A tryptophan, set in a helix among glutamates and small or aliphatic residues, is the most distinctive feature of this site on an EVE domain-containing protein from Streptomyces. The binder is a helical miniprotein of 80 residues. Every structure and effect on binding here is a model's informed estimate, and none is measured.

Target: MTIVQNWIYCLRPAQTLMDGELATKEWVSALSETLPDRELCLAARRYMEPGDRVWFYFATPVREIAALAEVRSAPYELPGGSGPRWKVAVALDPHATSALCDQPVPLVALANQHPQGVFRATAADLALLEAHAGLRRERAA

Starting binder: SEEAEAELAFMLSFAKLLAESENPESYSKTIRRFENLLKRAKRFKEENPGYAEEVEELIKEIEEKLREMKRRREEYERQQ

The predicted pose of the binder on its target:
């Protein structure tokens, strides 16, 4: 009965994460290899749940999905007066991220040609993402 | 310049990340990444003489960490 949501998370080339880390494709790939259990703090949607997948889209000039993470926390708010800002902790999937770095999914293969922010993957995009990440070989059943 | 400072900041962050590696399965890839970073830092030094002292400290640290990582890889392989 648990439905795993699949989120596409867009990262700009010079974007720092909520914990201050630089989230370039090169840095993310190296992190997945060196410290795969290290959690990253991301801005989140309120309805993200632990176990959800986060597929990282690296924006122009890269224009590829090349990393996968798992949500490790329920969404939480930062204290303060600026209104609600949801956060989640995620950890990279090192096997899937390695496979995606070897065979990334380019923008032209995605349904959304103008990805921004954080949104759910379509069923067609998800099938492609899972194939590149080595999560599935066949879905006949 | 802003580009040079951003590049130096990235190299420092990336060196710190690589030095924190505790995954023996990735030692060889980490060593390759250190080697590439060393080349990148040496090129940066040539192209940005105003940052030569800061990047020279980084180069020496990368060389130290690279030697240490190679020793860790040898130790791990010997235990197998």
């Amino acid at each position: 009965m648990t439905i795993v949501q699949n989120w596409i998370y867009c990262l700009r080339p010079a974007q720092t994460l909520m914990d201050g880390e630089l989230a370039t494709k090169e840095w993310v790939s190296a992190l997945s290899e060196t410290l795969p259990d290290r959690e990253l703090c991301l801005a989140a949607r309120r309805y993200m749940e632990p176990g959800d997948r986060v597929w990282f889209y690296f924006a122009t000039p890269v224009r590829e999905i090349a990393a996968l993470a798992e949500v490790r926390s329920a969404p939480y708010e930062l204290p303060g007066g600026s209104g609600p800002r949801w956060k989640v902790a995620v950890a990279l999937d090192p096997h899937a991220t390695s496979a995606l770095c070897d065979q990334p999914v380019p923008l032209v293969a995605l349904a959304n040609q103008h990805p921004q922010g954080v949104f759910r993957a379509t069923a067609a995009d998800l099938a492609l993402l899972e194939a590149h990440a080595g999560l599935r070989r066949e879905r006949a059943a | 310049s802003e580009e040079a400072e951003a590049e130096l900041a990235f190299m420092l962050s990336f060196a710190k990340l690589l030095a924190e590696s505790e995954n023996p399965e990735s030692y060889s890839k980490t060593i390759r990444r250190f080697e590439n970073l060393l080349k990148r830092a040496k090129r940066f030094k040539e192209e940005n003489p105003g940052y030569a002292e800061e990047v020279e400290e980084l180069i020496k640290e990368i060389e130290e960490k690279l030697r240490e990582m190679k020793r860790r890889r040898e130790e791990y392989e010997r235990q197998q």

All substitutions are in the binder. Each variant is made from, and compared with, the best design so far, called the incumbent.

## Variant 1

What does p.Phe10Met/p.Leu17Phe/p.Arg33Glu do to the starting design?

Prediction: It is strongly disfavored by the calculation, and no reliable complex emerges. In the incumbent, Phe10 rests on target Thr24 and Glu26, and Leu17 on target Trp27, Ala30 and Leu31. Binder Arg33 pairs with target Glu33, so the reversed charge may turn attraction into repulsion.

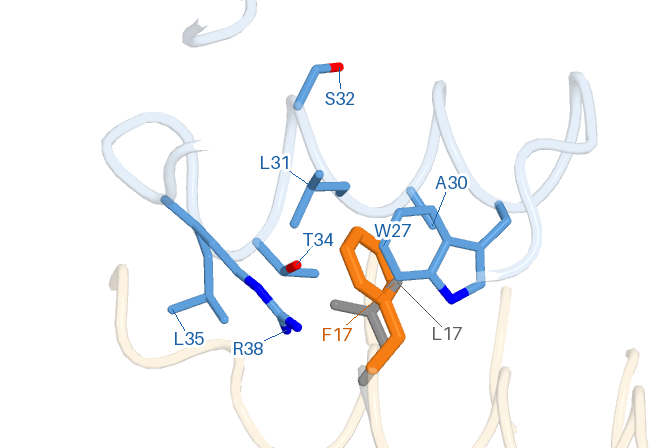
Substitution p.Leu17Phe near target Trp27, Ala30 and Leu31, with the old side chain gray, the new one orange and target residues blue. Each close-up shows one of several predicted models, with close polar atoms joined by dashes; the discussion ignores those that don't recur across predictions.

## Variant 2

How does p.Phe10Tyr/p.Leu17Tyr/p.Arg40Asp fare?

Prediction: This is a far poorer predicted binder, with no dependable placement. Both tyrosines bring hydroxyls to first-helix positions that make nonpolar contacts. Aspartate replaces the arginine that forms a salt bridge with target Glu26, plausibly setting acid against acid.

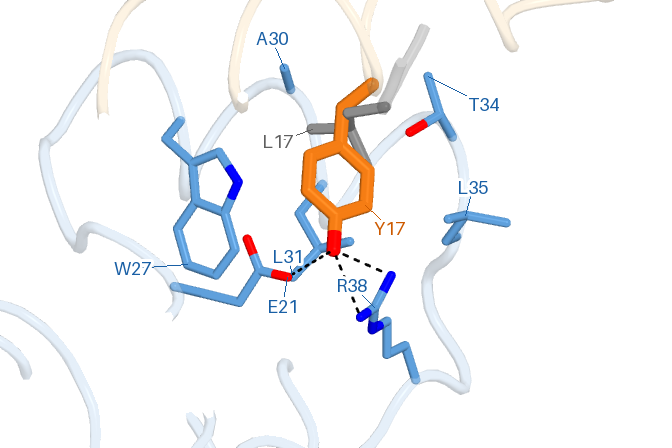
Substitution p.Leu17Tyr beside target Trp27, Ala30, Leu31 and Leu35.

## Variant 3

What follows from p.Lys29Arg/p.Thr30Phe/p.Arg33Tyr, all in the second helix?

Prediction: The calculation strongly favors it, and it becomes the incumbent. Binder Lys29 pairs with target Glu33, whereas Arg29 reaches target Asp102. Thr30 only grazes target Thr34, but Phe30 lies against target Ala30 and Glu33. Tyr33 gives up the arginine's salt bridge to target Glu33, retains a hydrogen bond to target Ser29, and packs against that serine and Glu26.

The first helix adjusts too. Leu17 leaves target Trp27 and gains Thr34 and Leu35, while Phe10 loses target Glu26 and Phe14 loses target Ala30. Broad rings covering the target helix may explain the gain, though the three substitutions share the credit.

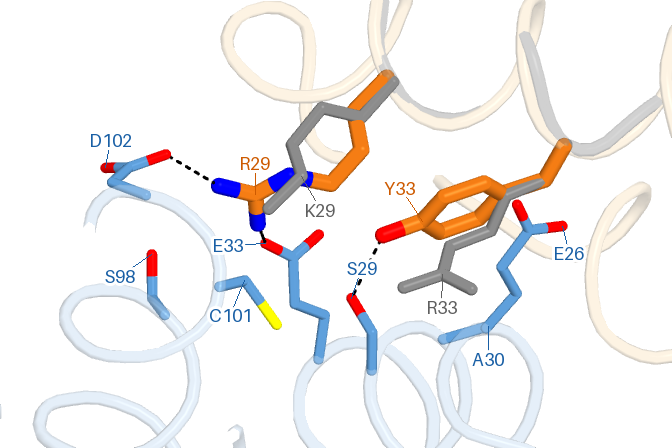
Substitutions p.Arg33Tyr and p.Lys29Arg with target Glu26, Ser29, Glu33 and Asp102.

## Variant 4

Does p.Phe10Met/p.Phe14Tyr/p.Glu20Pro help or hurt?

Prediction: It is expected to hurt badly, and the model cannot dock it convincingly. The incumbent's Phe10 meets target Leu22, Thr24 and Trp27, and Phe14 meets target Glu26 and Trp27. Both partners of the tryptophan change, and proline may distort the end of the first helix.

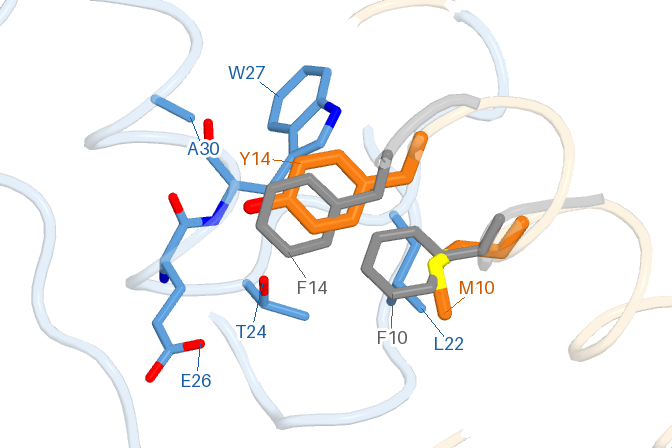
Substitutions p.Phe14Tyr and p.Phe10Met around target Leu22, Glu26 and Trp27.

## Variant 5

What is the effect of p.Ser26Val/p.Arg40Ala/p.Arg73Asp?

Prediction: A much poorer predicted binder results. Binder Ser26 hydrogen-bonds to target Glu33, which valine, lacking a hydroxyl, can only lean against. Arg40 merely skims the target and Arg73 has no lasting contact, nor do their replacements. The lost hydrogen bond is a likely cause, though removing positive charge near an acidic site could also matter.

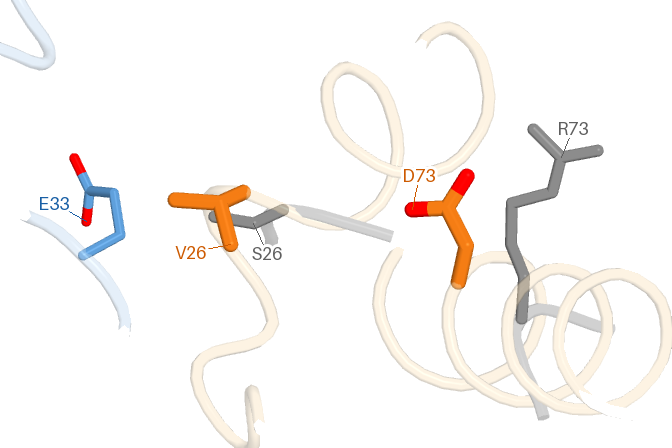
Substitutions p.Ser26Val and p.Arg73Asp, shown with target Glu33.

## Variant 6

How does p.Leu17Ser/p.Phe30Leu/p.Tyr33Phe compare?

Prediction: The calculation disfavors it heavily and finds no trustworthy pose. Serine is small and polar for the patch Leu17 covers, target Ala30, Leu31, Thr34 and Leu35. Leucine lacks the flat face of binder Phe30, and phenylalanine lacks the hydroxyl with which Tyr33 presumably bonds to target Ser29.

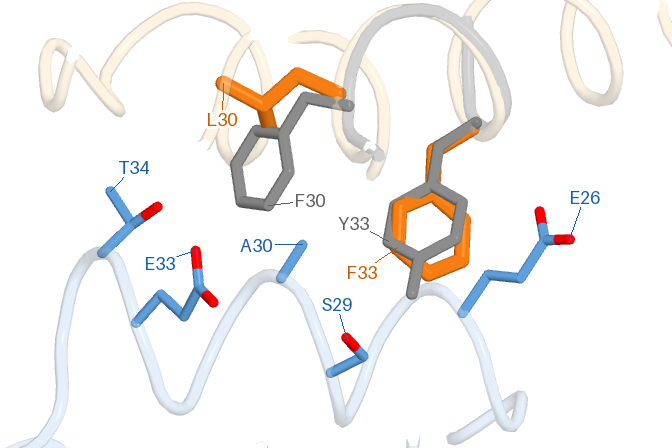
Substitutions p.Tyr33Phe and p.Phe30Leu over target Ser29, Ala30 and Glu33.

## Variant 7

What happens with p.Leu17Arg/p.Glu20Asn/p.Phe30His?

Prediction: It is expected to hurt greatly. The binder adopts a different pose, where Arg17 leaves the leucine's nonpolar patch, lies along target Glu26, Ser29 and Ala30, hydrogen-bonds to Ser29 and pairs with target Glu33. Neither Asn20 nor His30 keeps hold of the target. The new polar contacts apparently cannot repay the lost packing.

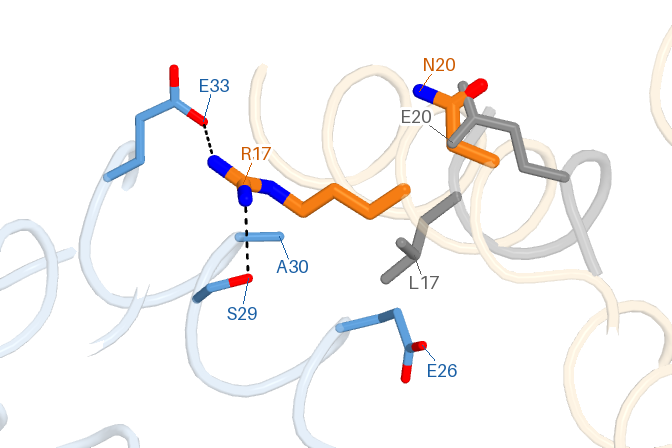
Substitutions p.Leu17Arg and p.Glu20Asn with target Glu26, Ser29, Ala30 and Glu33.

## Variant 8

Where does p.Phe10Val/p.Ser26Phe/p.Phe30Trp stand?

Prediction: It is a far poorer predicted binder, and its position is uncertain. Valine may be too short to reach target Leu22 and Trp27. Phe26 cannot offer the serine's hydrogen bond to target Glu33, and together with the larger Trp30 it may crowd the target helix.

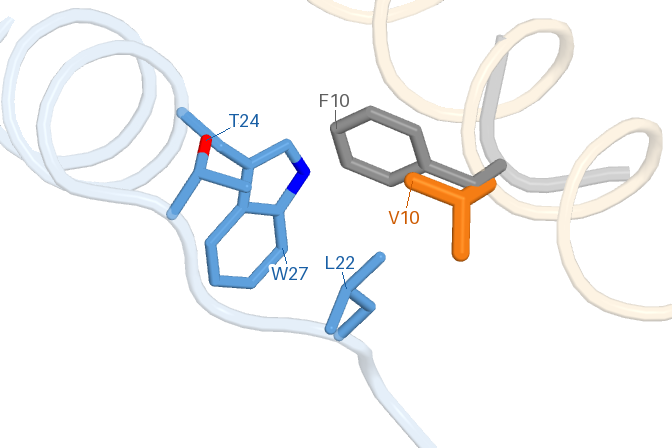
Substitution p.Phe10Val near target Leu22, Thr24 and Trp27.

## Variant 9

What does the model make of p.Ser26Asp/p.Arg29Ala/p.Arg40Ser?

Prediction: The variant is sharply disfavored by the calculation, with no credible complex. Alanine cannot form Arg29's salt bridge to target Asp102, and Asp26 puts an acid where serine bonds to target Glu33. With Arg40 also gone, the binder's face becomes more negative, probably a poor match for this surface.

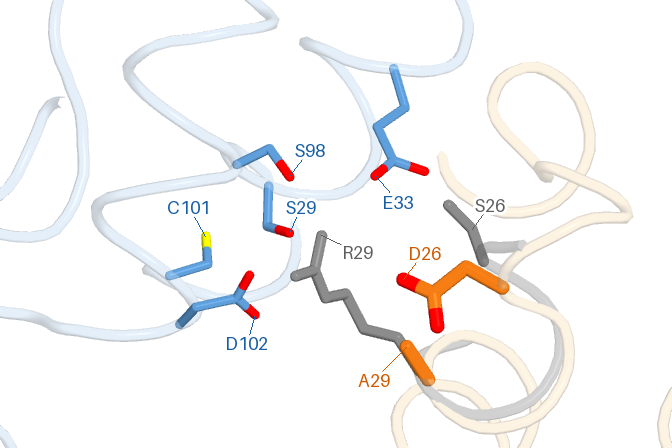
Substitutions p.Arg29Ala and p.Ser26Asp with target Glu33 and Asp102.

## Variant 10

How does p.Phe10Ser/p.Phe14Val/p.Ser21Leu perform?

Prediction: Expect it to hurt severely. No well-supported pose appears. Both rings that meet target Trp27 give way to much smaller side chains, likely leaving it uncovered. Binder Ser21, in a loop, has no stable contact to lose.

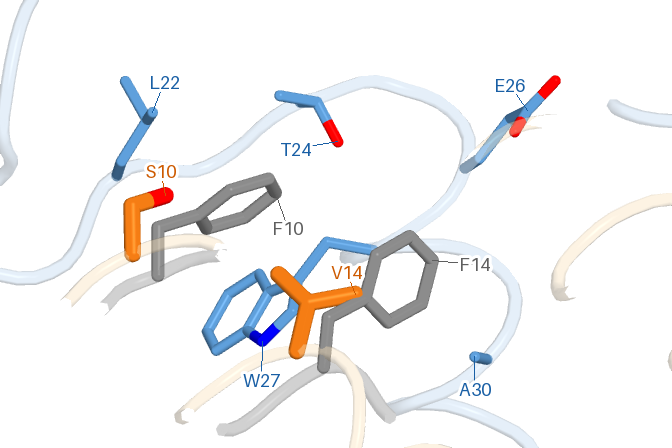
Substitutions p.Phe10Ser and p.Phe14Val around target Thr24, Glu26 and Trp27.

## Variant 11

What comes of p.Phe14Leu/p.Phe30Met/p.Tyr33Arg?

Prediction: The calculation goes strongly against it and leaves the docking unresolved. The substitutions strip aromatic rings from a stretch running from target Glu26 and Trp27 to Glu33. Leucine and methionine remain nonpolar, so shape may matter as well as hydrophobicity, although the arginine could equally be responsible.

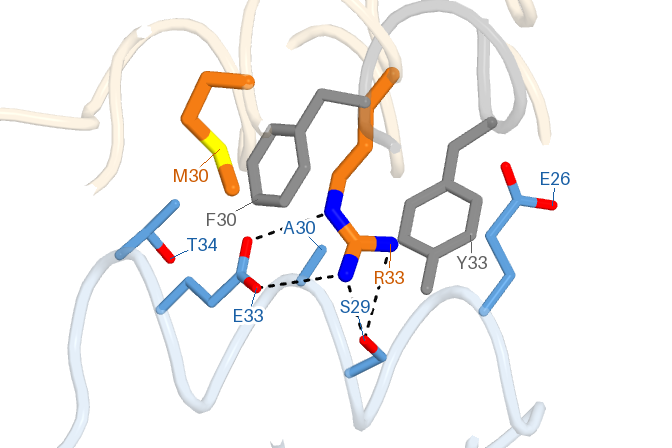
Substitutions p.Tyr33Arg and p.Phe30Met along target Glu26, Ser29, Ala30 and Glu33.

## Variant 12

What does p.Glu20Met/p.Ser21Val/p.Lys70Glu do?

Prediction: This is a better predicted binder and takes over as incumbent. Where binder Glu20 only brushes target Thr34, Met20 settles against Thr34 and Leu35. Val21 comes lightly up to target Glu33 and Thr34, and position 70, in the third helix, stays out of contact.

Elsewhere, Arg29 adds hydrogen bonding to target Ser98, and Phe30 gains target Thr34 as Leu17 loses it. A flexible nonpolar side chain plausibly suits the Leu35 edge better than an acid, but methionine's share is not isolated.

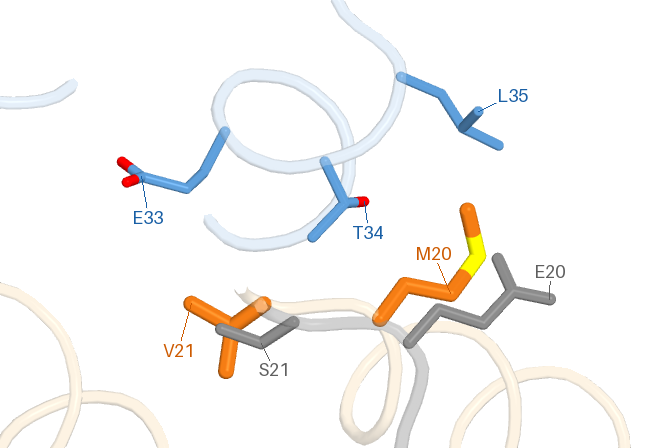
Substitutions p.Glu20Met and p.Ser21Val beside target Glu33, Thr34 and Leu35.

## Variant 13

How does p.Met20Gln/p.Arg29Lys/p.Tyr33Arg measure up?

Prediction: It is a much poorer predicted binder. Polar Gln20 only skims target Thr34 and Leu35. Binder Lys29 abandons target Ser98 and Asp102 for Glu33, which binder Arg33 also pairs with, while keeping the hydrogen bond to target Ser29.

Leu17 loses target Leu35, and the hydrogen bonds from binder Ser26 to target Glu33 and binder Asn36 to target Glu26 disappear. Concentrating charges on one glutamate seems a poor exchange for widely spread contacts.

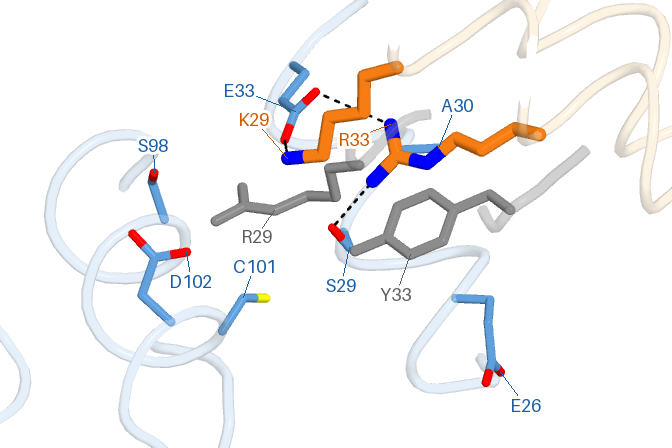
Substitutions p.Tyr33Arg and p.Arg29Lys with target Ser29, Glu33, Ser98 and Asp102.

## Variant 14

Is p.Phe14Arg/p.Leu18Trp/p.Asn23His favored or disfavored?

Prediction: It is disfavored by a wide computed margin, without a believable pose. Arginine brings a charge to where Phe14 lies against target Trp27. Binder Leu18 and Asn23 only graze target Ala30 and Glu33, respectively, but their bulkier replacements may not fit.

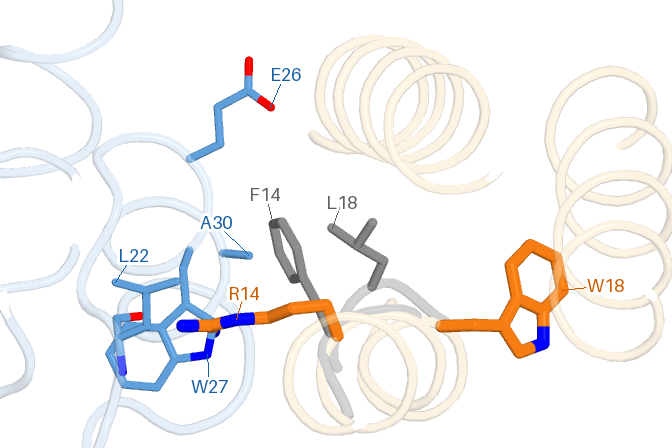
Substitutions p.Phe14Arg and p.Leu18Trp near target Glu26, Trp27 and Ala30.

## Variant 15

What is expected of p.Phe14Met/p.Arg29Thr/p.Asn36His?

Prediction: It is expected to hurt considerably, and the model settles on no firm arrangement. Methionine removes a ring from target Trp27, while short, uncharged threonine is unlikely to reach target Ser98 and Asp102. Histidine may not reproduce the geometry of Asn36's hydrogen bond to target Glu26.

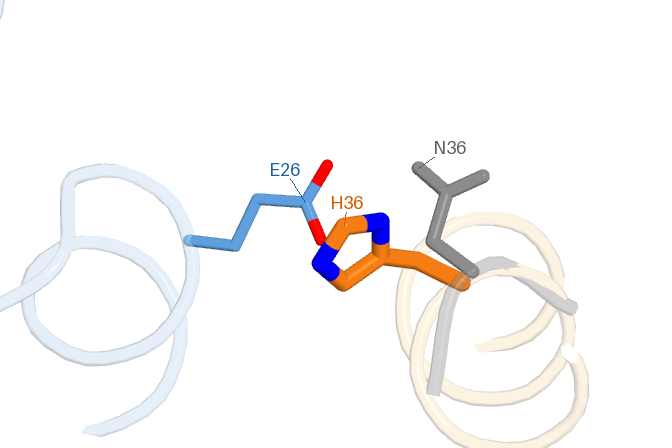
Substitution p.Asn36His beside target Glu26.

## Variant 16

What results from p.Tyr33Arg/p.Tyr51Leu/p.Arg73Ala?

Prediction: The calculation strongly disfavors it. Only position 33 lies at the interface. There arginine keeps the hydrogen bond to target Ser29, but trades packing on target Glu26 for Ala30 and a salt bridge to Glu33. Binder Arg29 also turns to that glutamate, releasing target Ser98 and Asp102, and Asn36 loses target Glu26.

This echoes variant 13 and suggests that Tyr33 helps position its neighbors, although the distant substitutions could affect the binder's fold.

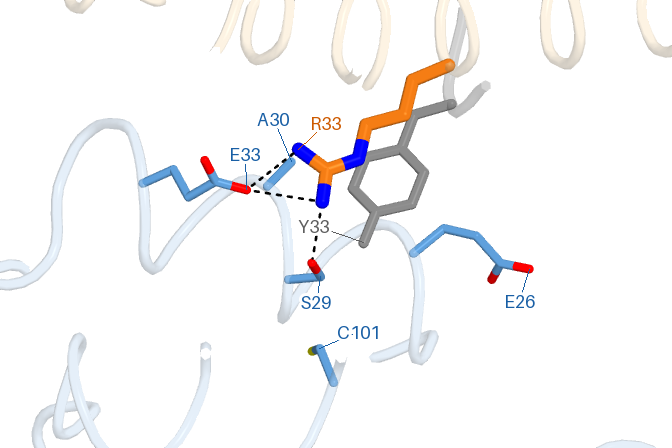
Substitution p.Tyr33Arg with target Glu26, Ser29, Ala30 and Glu33.

## Variant 17

How does p.Leu18Ala/p.Phe30Tyr/p.Asn36Lys turn out?

Prediction: It is a far poorer predicted binder that cannot be placed reliably. Tyrosine adds a hydroxyl to the ring covering target Ala30, Glu33 and Thr34. Lysine replaces Asn36 near target Glu26, and alanine trims the marginal contact of Leu18. The old contacts do not readily explain so large a loss.

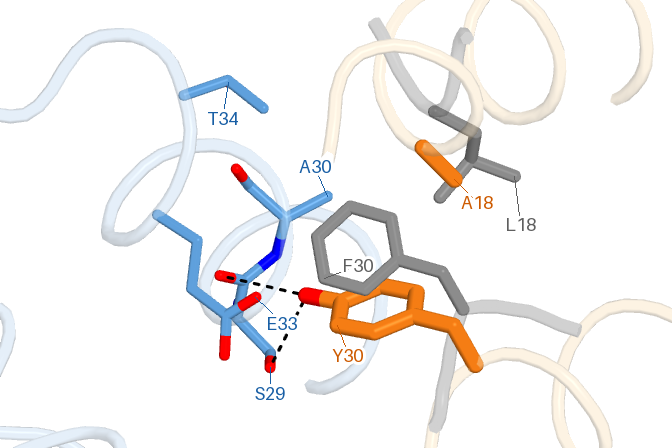
Substitutions p.Phe30Tyr and p.Leu18Ala near target Ala30, Glu33 and Thr34.

## Variant 18

What effect has p.Leu18Ile/p.Ser26Glu/p.Tyr33Met?

Prediction: A large setback is expected, and the complex is poorly defined. Binder Glu26 would face the like charge of target Glu33. Methionine offers target Glu26 and Ser29 neither the ring nor the hydroxyl of Tyr33. Isoleucine, at the fringe of the interface, seems the mildest change.

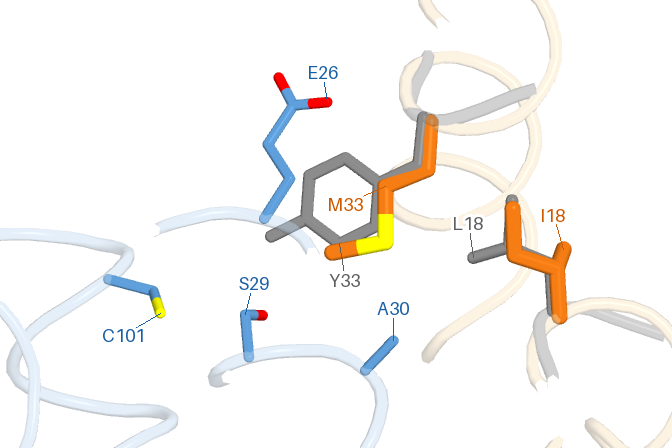
Substitutions p.Tyr33Met and p.Leu18Ile with target Glu26, Ser29 and Ala30.

## Variant 19

How does p.Phe14Tyr/p.Ser26Asn/p.Arg29Met compare with the incumbent?

Prediction: It is heavily disfavored by the calculation, which yields no secure pose. Methionine is long but lacks the charge and hydrogen-bond donors that Arg29 presents to target Asp102 and Ser98. Asparagine may be too large for the serine's place by target Glu33, and Tyr14 adds a polar group near target Trp27.

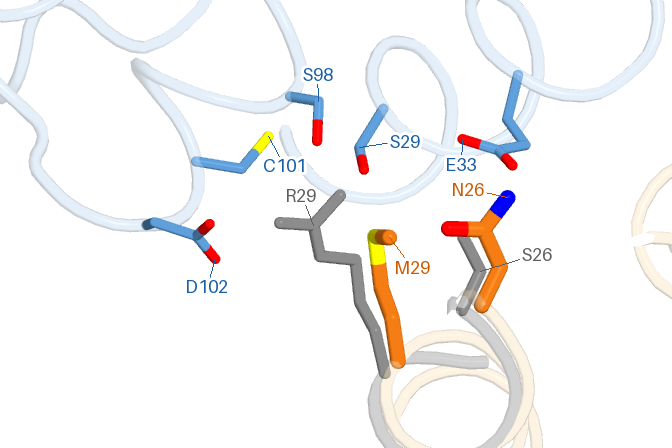
Substitutions p.Arg29Met and p.Ser26Asn with target Glu33, Ser98 and Asp102.

## What the target wants

The best design overall is variant 12, which carries p.Glu20Met/p.Ser21Val/p.Lys29Arg/p.Thr30Phe/p.Arg33Tyr/p.Lys70Glu. It is a far better predicted binder than the start, with a confidently modelled interface.

Final binder: SEEAEAELAFMLSFAKLLAMVENPESYSRFIRYFENLLKRAKRFKEENPGYAEEVEELIKEIEEKLREMERRREEYERQQ

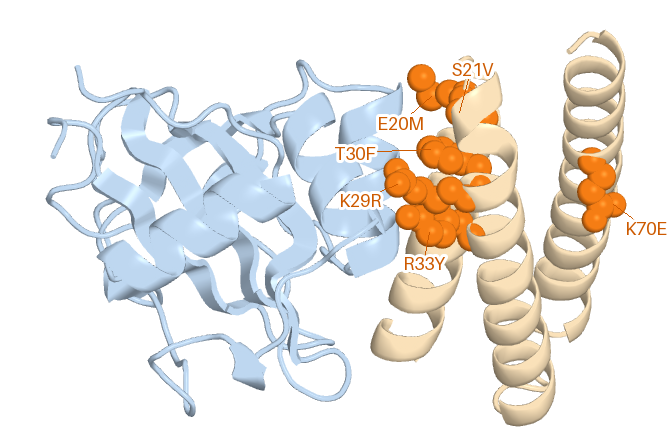
The whole final complex, with the target pale blue, the binder pale orange and side chains that differ from the start as orange spheres.

Because substitutions always come in groups, each preference is an inference. On the binder's first helix, the predictions favor a nonpolar stripe: Phe10 and Phe14 against target Trp27, Leu17 over target Ala30, Leu31 and Leu35, and Met20 at target Thr34 and Leu35.

On the second helix, they favor rings and well-placed polar groups. Phe30 covers target Ala30, Glu33 and Thr34, while Tyr33 lies on target Glu26 and bonds to target Ser29. Small Ser26 bonds to target Glu33, Asn36 to target Glu26, and long, positive Arg29 reaches target Ser98 and Asp102.

The predictions argue against shrinking or polarizing the nonpolar stripe, replacing the aromatic rings even with close relatives, facing the target's acids with more acids, and giving up broad packing for extra salt bridges to target Glu33.